Researcher: The target is cytidine deaminase from Podoplea: MSEAQDISSLPEEDQDLCLKSMEMRESAYCPYSKFSVGAALRCSDNSIVGGCNVENASYGLCICAERTAFVSAIASGQTEFKSIAVSADLKKDEFASPCGACRQFMAEFHPSLPIFLVRPDGKVKKTDLSKLLPLAFSPKSISLPF

The starting antibody Fv, numbered sequentially along each chain, is: VH: QVQLQESGPGLVAPSQSLSITCTVSGFLSYDDKPNWVRQPPGKGLEWLGMIYYTGLPYYNSALKSRLSISKDNSKSQVFLKMNSLHTDDTARYYCARYENHYFSYWGQGTTLTVSS VL: DIVLTQSPASLSASVGETVTITCRASGNVAGKIAWYQQKQGKSPQLLVYYADSLADGVPSRFSGSGSGTQYSLKINSLQPDDFGSYYCQHPHRPPYTFGGGTKLEIK

Predicted structure:
Amino acid sequence: MSEAQDISSLPEEDQDLCLKSMEMRESAYCPYSKFSVGAALRCSDNSIVGGCNVENASYGLCICAERTAFVSAIASGQTEFKSIAVSADLKKDEFASPCGACRQFMAEFHPSLPIFLVRPDGKVKKTDLSKLLPLAFSPKSISLPF
Amino acid sequence: QVQLQESGPGLVAPSQSLSITCTVSGFLSYDDKPNWVRQPPGKGLEWLGMIYYTGLPYYNSALKSRLSISKDNSKSQVFLKMNSLHTDDTARYYCARYENHYFSYWGQGTTLTVSS
Amino acid sequence: DIVLTQSPASLSASVGETVTITCRASGNVAGKIAWYQQKQGKSPQLLVYYADSLADGVPSRFSGSGSGTQYSLKINSLQPDDFGSYYCQHPHRPPYTFGGGTKLEIK
Repeated sequence: MSEAQDISSLPEEDQDLCLKSMEMRESAYCPYSKFSVGAALRCSDNSIVGGCNVENASYGLCICAERTAFVSAIASGQTEFKSIAVSADLKKDEFASPCGACRQFMAEFHPSLPIFLVRPDGKVKKTDLSKLLPLAFSPKSISLPF
Repeated sequence: QVQLQESGPGLVAPSQSLSITCTVSGFLSYDDKPNWVRQPPGKGLEWLGMIYYTGLPYYNSALKSRLSISKDNSKSQVFLKMNSLHTDDTARYYCARYENHYFSYWGQGTTLTVSS
Repeated sequence: DIVLTQSPASLSASVGETVTITCRASGNVAGKIAWYQQKQGKSPQLLVYYADSLADGVPSRFSGSGSGTQYSLKINSLQPDDFGSYYCQHPHRPPYTFGGGTKLEIK
């Protein structure tokens, strides 16, 4: 995981991705935790698809911002992805990283997906999925008869 | 602590333009979303518009053709411009900071009177 | 634009009474109604956000509730300092529209 840096020090396309993830936090449905998370997914055609967390009274049915971005992108016909930004406010100087379920979900599509972790004050850390979920279970790990 | 201060012309003739400045004492962050709200004398609050850090504005749809919101992040300033003023535009004008599903900080407001 | 209809527009009550103000949304607000108090000559102050969460420093005699398109602000055991105007707001996505307001006066 990289040192924290300012969004303005990133390439312009990565700045746009990070800012979109921050914007998506206001769309969150999070009445139970009041904890809003936004995500922005860069597709292979360079379009950005946003996502936000959607909570449920049955906590096992909650869906994270990362997964909402992916399902939205897939539903609109996207098939390949370049990077994702995730924005949340853990207060102080902390960065929120994807949960284990989201890491596995994303690994289906890109086991080494570049990830930007974004704070509301504009600080960013760069990482990738291979660092967050080493030796991930993936389509290459099994023969897919389907 | 964040403080917001509005400044404007006070009195303007009908058909002229309004320009009001909001100065933020703290630095505008990427998550700050400055908003403009007005309140005619004895009446309720009316949201006018806002601007994202990126410069993308949104406006009250009824006033959209007359409004322009811009900012200068380096000076921590947000600007409201309104054209073709009517006497009905007489109000107290507030800037407010949107944060986490609510307006967290409000300026004291500045009064605009539109009169010939 | 989402329209918020507050009722009543004005309300008279005595110290010690309990009052309820309602806010009806014309569309989806994702449960994110905020409530503000405005005393005469002052800027609005946040009371409740996300329908039912009290802002810091707000007395527990204030409470918010609601879901879907129907929301309420309840004030138990009114105090002299509670008289003023109250506004609901839809802060889900722009436009961040306000309700028409409720003026709460001493009886």

Modeller: Every structure and outcome here is a computed prediction, not a measurement.

Researcher: The first round pairs heavy-chain Y30->R with light-chain D52->E. Is predicted binding up, down or flat?

Modeller: Down. Heavy-chain Y30 hydrogen-bonds to target D6 and nestles against I7, L19, M22 and G122, while light-chain D52 forms a salt bridge with target K34. The variant has no reliable pose, and this round cannot separate the swaps.

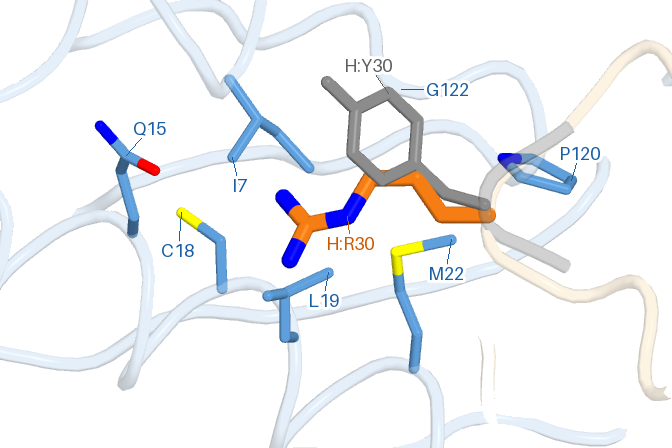
Heavy-chain Y30->R overlaid on the parent pose, old side chain gray and new orange, with target residues including I7, L19 and M22 in blue. These views use one predicted model apiece and draw its polar contacts as dashes; the text goes by what most predictions agree on, which may be fewer bonds.

Researcher: Does heavy-chain Y30->R alone loosen the hold on the target?

Modeller: Yes, the predicted hold is reduced, again without a dependable pose. Arginine's charge probably suits this largely hydrophobic patch less well than tyrosine's ring.

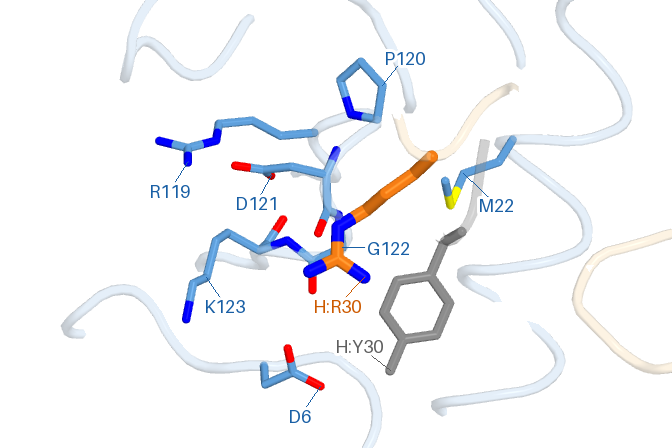
Heavy-chain Y30->R overlaid on the parent pose, near target D6, M22 and G122.

Researcher: Is light-chain R93->G expected to increase affinity?

Modeller: No, a decrease is expected. The arginine hydrogen-bonds to target S27, and the variant cannot be placed with confidence. Glycine removes the whole side chain and may also loosen the loop.

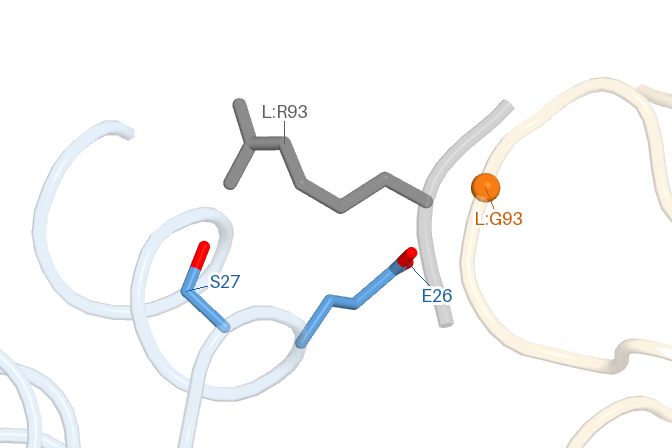
Light-chain R93->G beside target E26 and S27.

Researcher: Does heavy-chain K33->I improve binding?

Modeller: No, it is a predicted regression, with an uncertain pose. The lysine only grazes target E26, but its positive charge may complement that glutamate in a way isoleucine cannot.

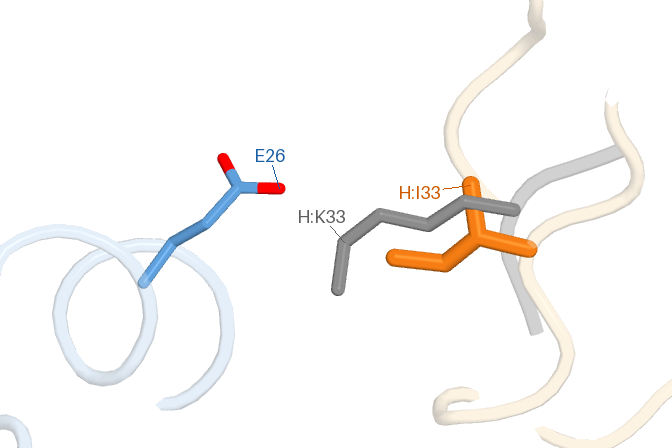
Heavy-chain K33->I with target E26.

Researcher: Is light-chain D52->L a gain-of-affinity swap?

Modeller: No, modelled affinity falls. Leucine cannot replace aspartate's salt bridge to target K34, which is the likely cost, though no trustworthy pose emerges.

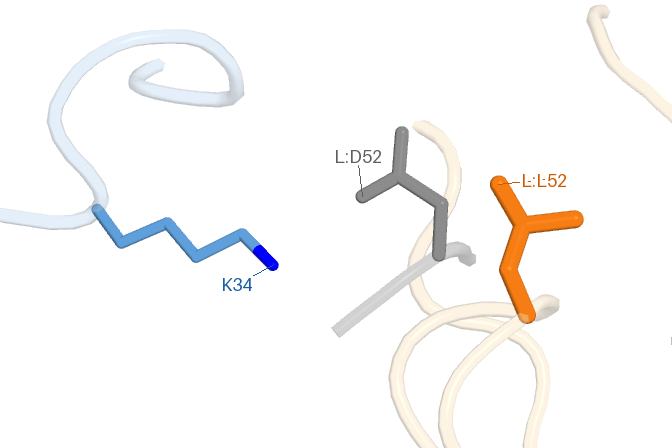
Light-chain D52->L with target K34.

Researcher: Up, down or flat after heavy-chain L56->N?

Modeller: Up, in the prediction, so it joins the parent sequence. Neither residue steadily touches the target, so local contacts don't explain it. Elsewhere, heavy-chain Y30 and D31 gain packing against target D6 and M22 respectively, and light-chain H92 gains a hydrogen bond to the target's E26 backbone. The effect may be indirect.

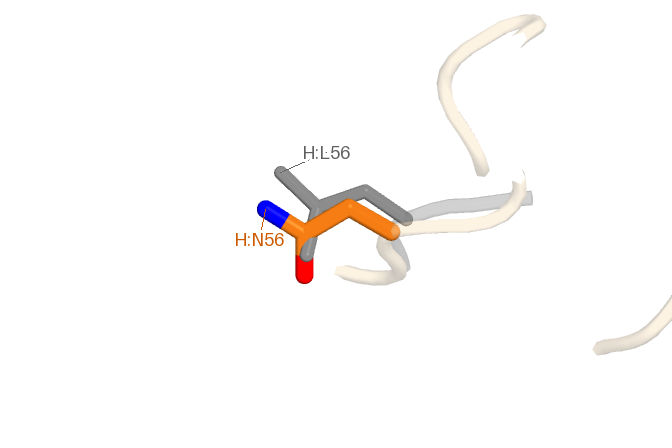
Heavy-chain L56->N, with no target residue near enough to draw.

Researcher: Do heavy-chain K33->E and Y98->E together weaken the hold?

Modeller: Yes, the computed hold weakens. In the parent, heavy-chain K33 now forms a salt bridge with target E26, which heavy-chain Y98 brushes. The variant's placement is unclear, but two more carboxylates there would plausibly repel that glutamate.

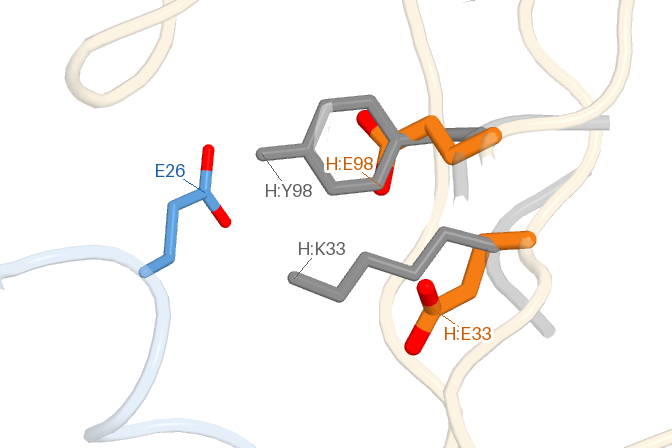
Heavy-chain K33->E and Y98->E around target E26.

Researcher: Is light-chain S53->D expected to raise affinity?

Modeller: Yes, an increase is expected, and the swap is carried forward. Serine's hydrogen bond to target K34 becomes a salt bridge, giving that lysine a second acidic partner beside light-chain D52, which probably helps. Heavy-chain T54 also gains a hydrogen bond to target E23, and light-chain A30 meets target Y29, while light-chain Y50 loses its packing against target C30 and P31.

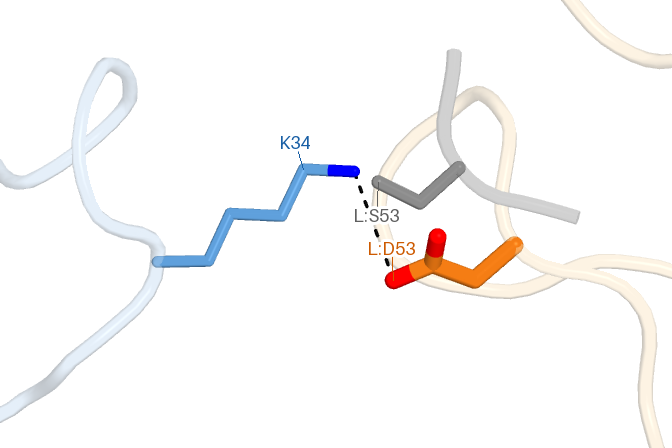
Light-chain S53->D with target K34.

Researcher: Does light-chain P94->G represent an improvement?

Modeller: No, predicted binding regresses. Proline skims target E26, whereas glycine makes no lasting contact. Heavy-chain D31 and K33 gain packing against target P120 and E26 respectively, but heavy-chain Y30 loses its packing against target D6. Proline's rigidity may matter more than its faint contact.

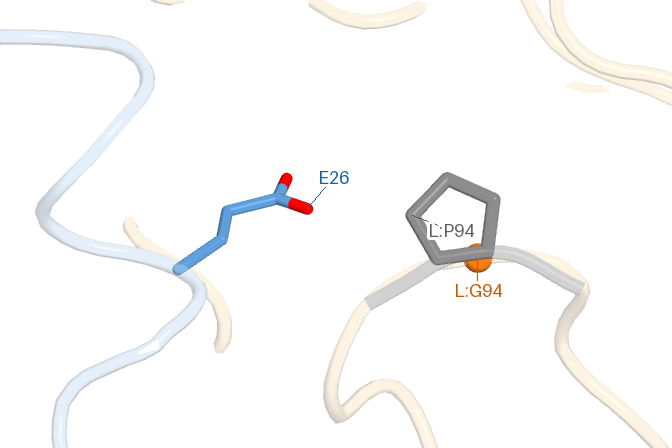
Light-chain P94->G near target E26.

Researcher: Is heavy-chain Y52->R with Y98->R a gain-of-affinity pair?

Modeller: No, it reduces predicted affinity. Heavy-chain Y52 lies against target E23 and E26, hydrogen-bonding to the latter. Its replacement forms salt bridges with both, heavy-chain R98 bridges to E26 too, and heavy-chain H101 reaches target R25 and D89. However, heavy-chain T54 loses its bond to target E23, and light-chain H92 loses contacts with target E26 and S27. Those losses, or the cost of burying charge, may outweigh the new bridges.

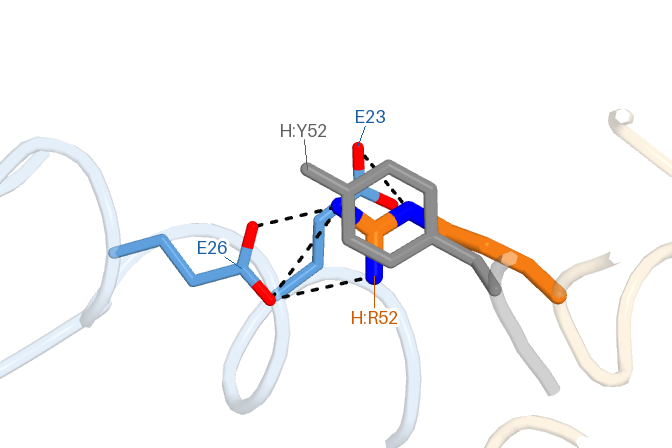
Heavy-chain Y52->R with target E23 and E26.

Researcher: Binding after light-chain Y96->G: up, down or flat?

Modeller: About flat, as modelled, so the parent sequence keeps its tyrosine. The hydrogen bond to target E26 disappears, while heavy-chain K33 settles against that glutamate and light-chain A30 against target P31. Either these compensate or the bond contributes little.

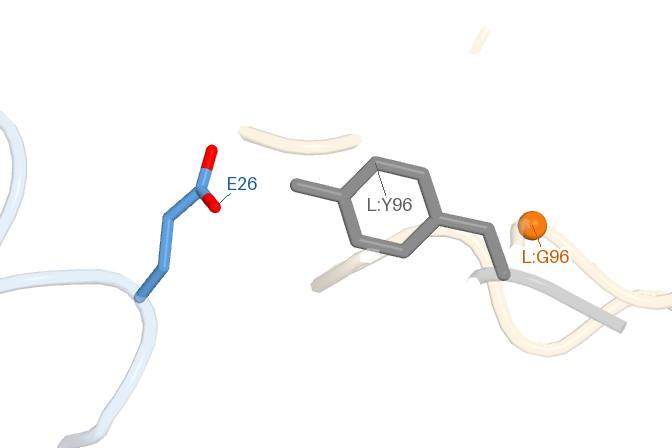
Light-chain Y96->G near target E26.

Researcher: Do heavy-chain Y53->H and light-chain Y96->N reduce the hold?

Modeller: Yes, the predicted hold is reduced. Histidine keeps tyrosine's contact with target L19, while asparagine drops the bond to target E26. Heavy-chain Y30 loses packing against target D6, though other heavy-chain contacts form with target P120, E26 and D89. Since glycine is tolerated at light-chain 96, suspicion falls on the more polar histidine, but neither swap is isolated.

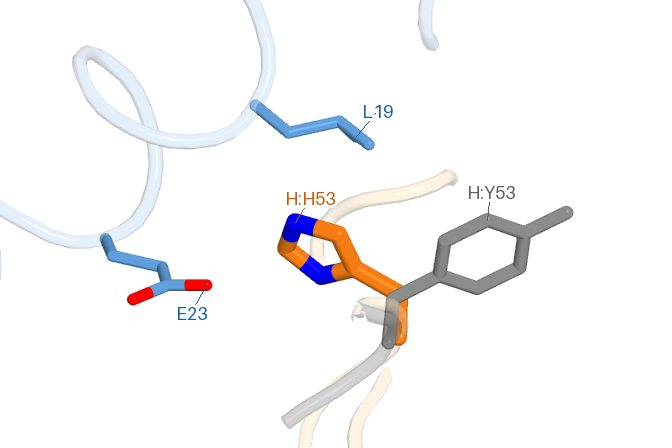
Heavy-chain Y53->H with target L19 and E23.

Researcher: Are heavy-chain Y30->W and D31->S expected to increase affinity?

Modeller: No, a large decrease is expected. Tryptophan still covers the hydrophobic patch and reaches target S8, but loses the hydrogen bond to D6. Serine gives up aspartate's salt bridge to target R25 and contact with M22, making a backbone-to-backbone hydrogen bond with target P120 instead. Losing two polar anchors could explain the drop, though each swap's share is unknown.

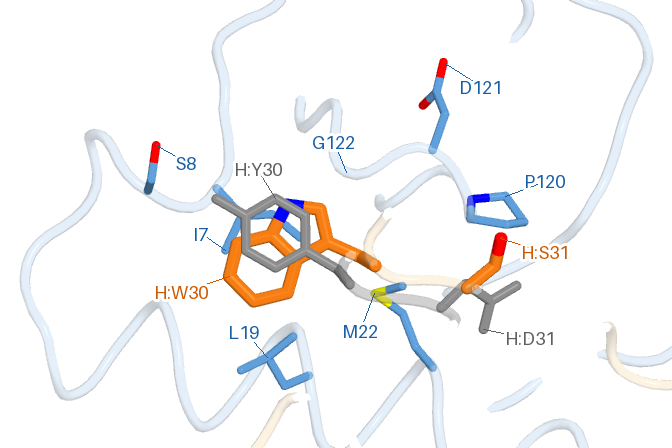
Heavy-chain Y30->W and D31->S among target I7, S8, L19, M22 and P120.

Researcher: Do light-chain P91->L and R93->L improve binding?

Modeller: Yes, an improvement is predicted, and both enter the parent sequence. Light-chain L91 just reaches target E26, where proline has no steady contact. The parent's light-chain R93 rests against target E26 and S27, and leucine keeps only E26. That glutamate gains packing from light-chain Y96 but loses heavy-chain Y52's packing and light-chain H92's hydrogen bond. A better loop fit is possible, but the contacts give no clear explanation, and neither swap earns individual credit.

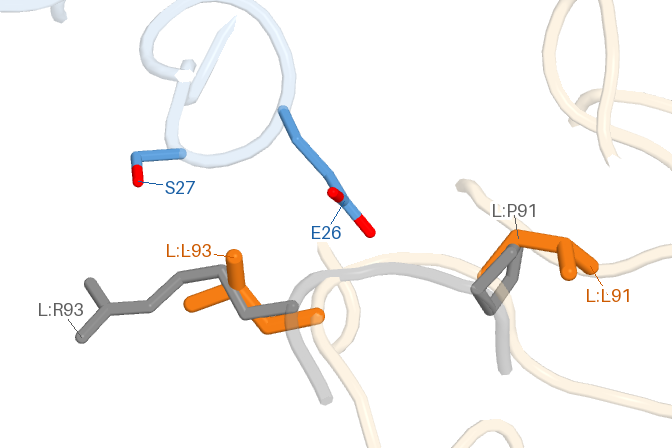
Light-chain P91->L and R93->L beside target E26 and S27.

Researcher: Which design is best overall?

Modeller: The one carrying heavy-chain L56->N and light-chain S53->D, P91->L and R93->L. It is predicted to bind far better than the start, with moderate confidence in its interface: VH: QVQLQESGPGLVAPSQSLSITCTVSGFLSYDDKPNWVRQPPGKGLEWLGMIYYTGNPYYNSALKSRLSISKDNSKSQVFLKMNSLHTDDTARYYCARYENHYFSYWGQGTTLTVSS VL: DIVLTQSPASLSASVGETVTITCRASGNVAGKIAWYQQKQGKSPQLLVYYADDLADGVPSRFSGSGSGTQYSLKINSLQPDDFGSYYCQHLHLPPYTFGGGTKLEIK

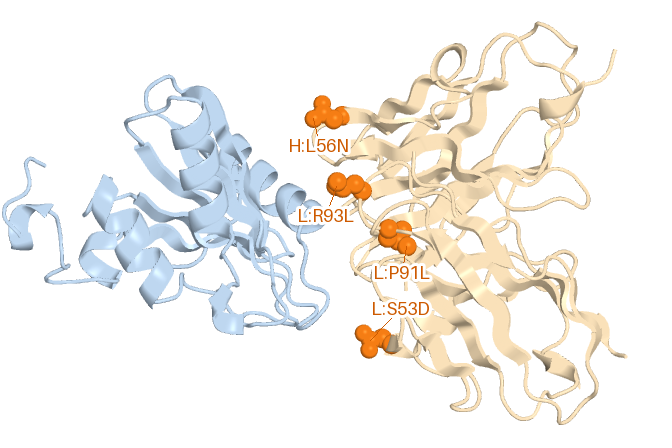
The final complex, target pale blue and binder pale orange, with changed side chains as orange spheres.

Researcher: What does this target want from a binder?

Modeller: The predictions favor tyrosine at heavy-chain 30, covering target I7, L19 and M22 while bonding to D6, and aspartate at heavy-chain 31, facing target R25. They favor aspartates at light-chain 52 and 53 for target K34. Around target E23 and E26, they favor mixed chemistry: positive heavy-chain K33, hydroxyl-bearing heavy-chain Y52 and T54, and the leucine pair at light-chain 91 and 93. Asparagine is preferred to leucine at heavy-chain 56, while light-chain Y96 looks dispensable.

They disfavor arginine at heavy-chain 30, replacing heavy-chain Y30 and D31 with tryptophan and serine, and trading the charges at heavy-chain 33 or light-chain 52 for hydrophobic groups. They also argue against glycine at light-chain 93 or 94, and against crowding target E26 with pairs of new glutamates or arginines.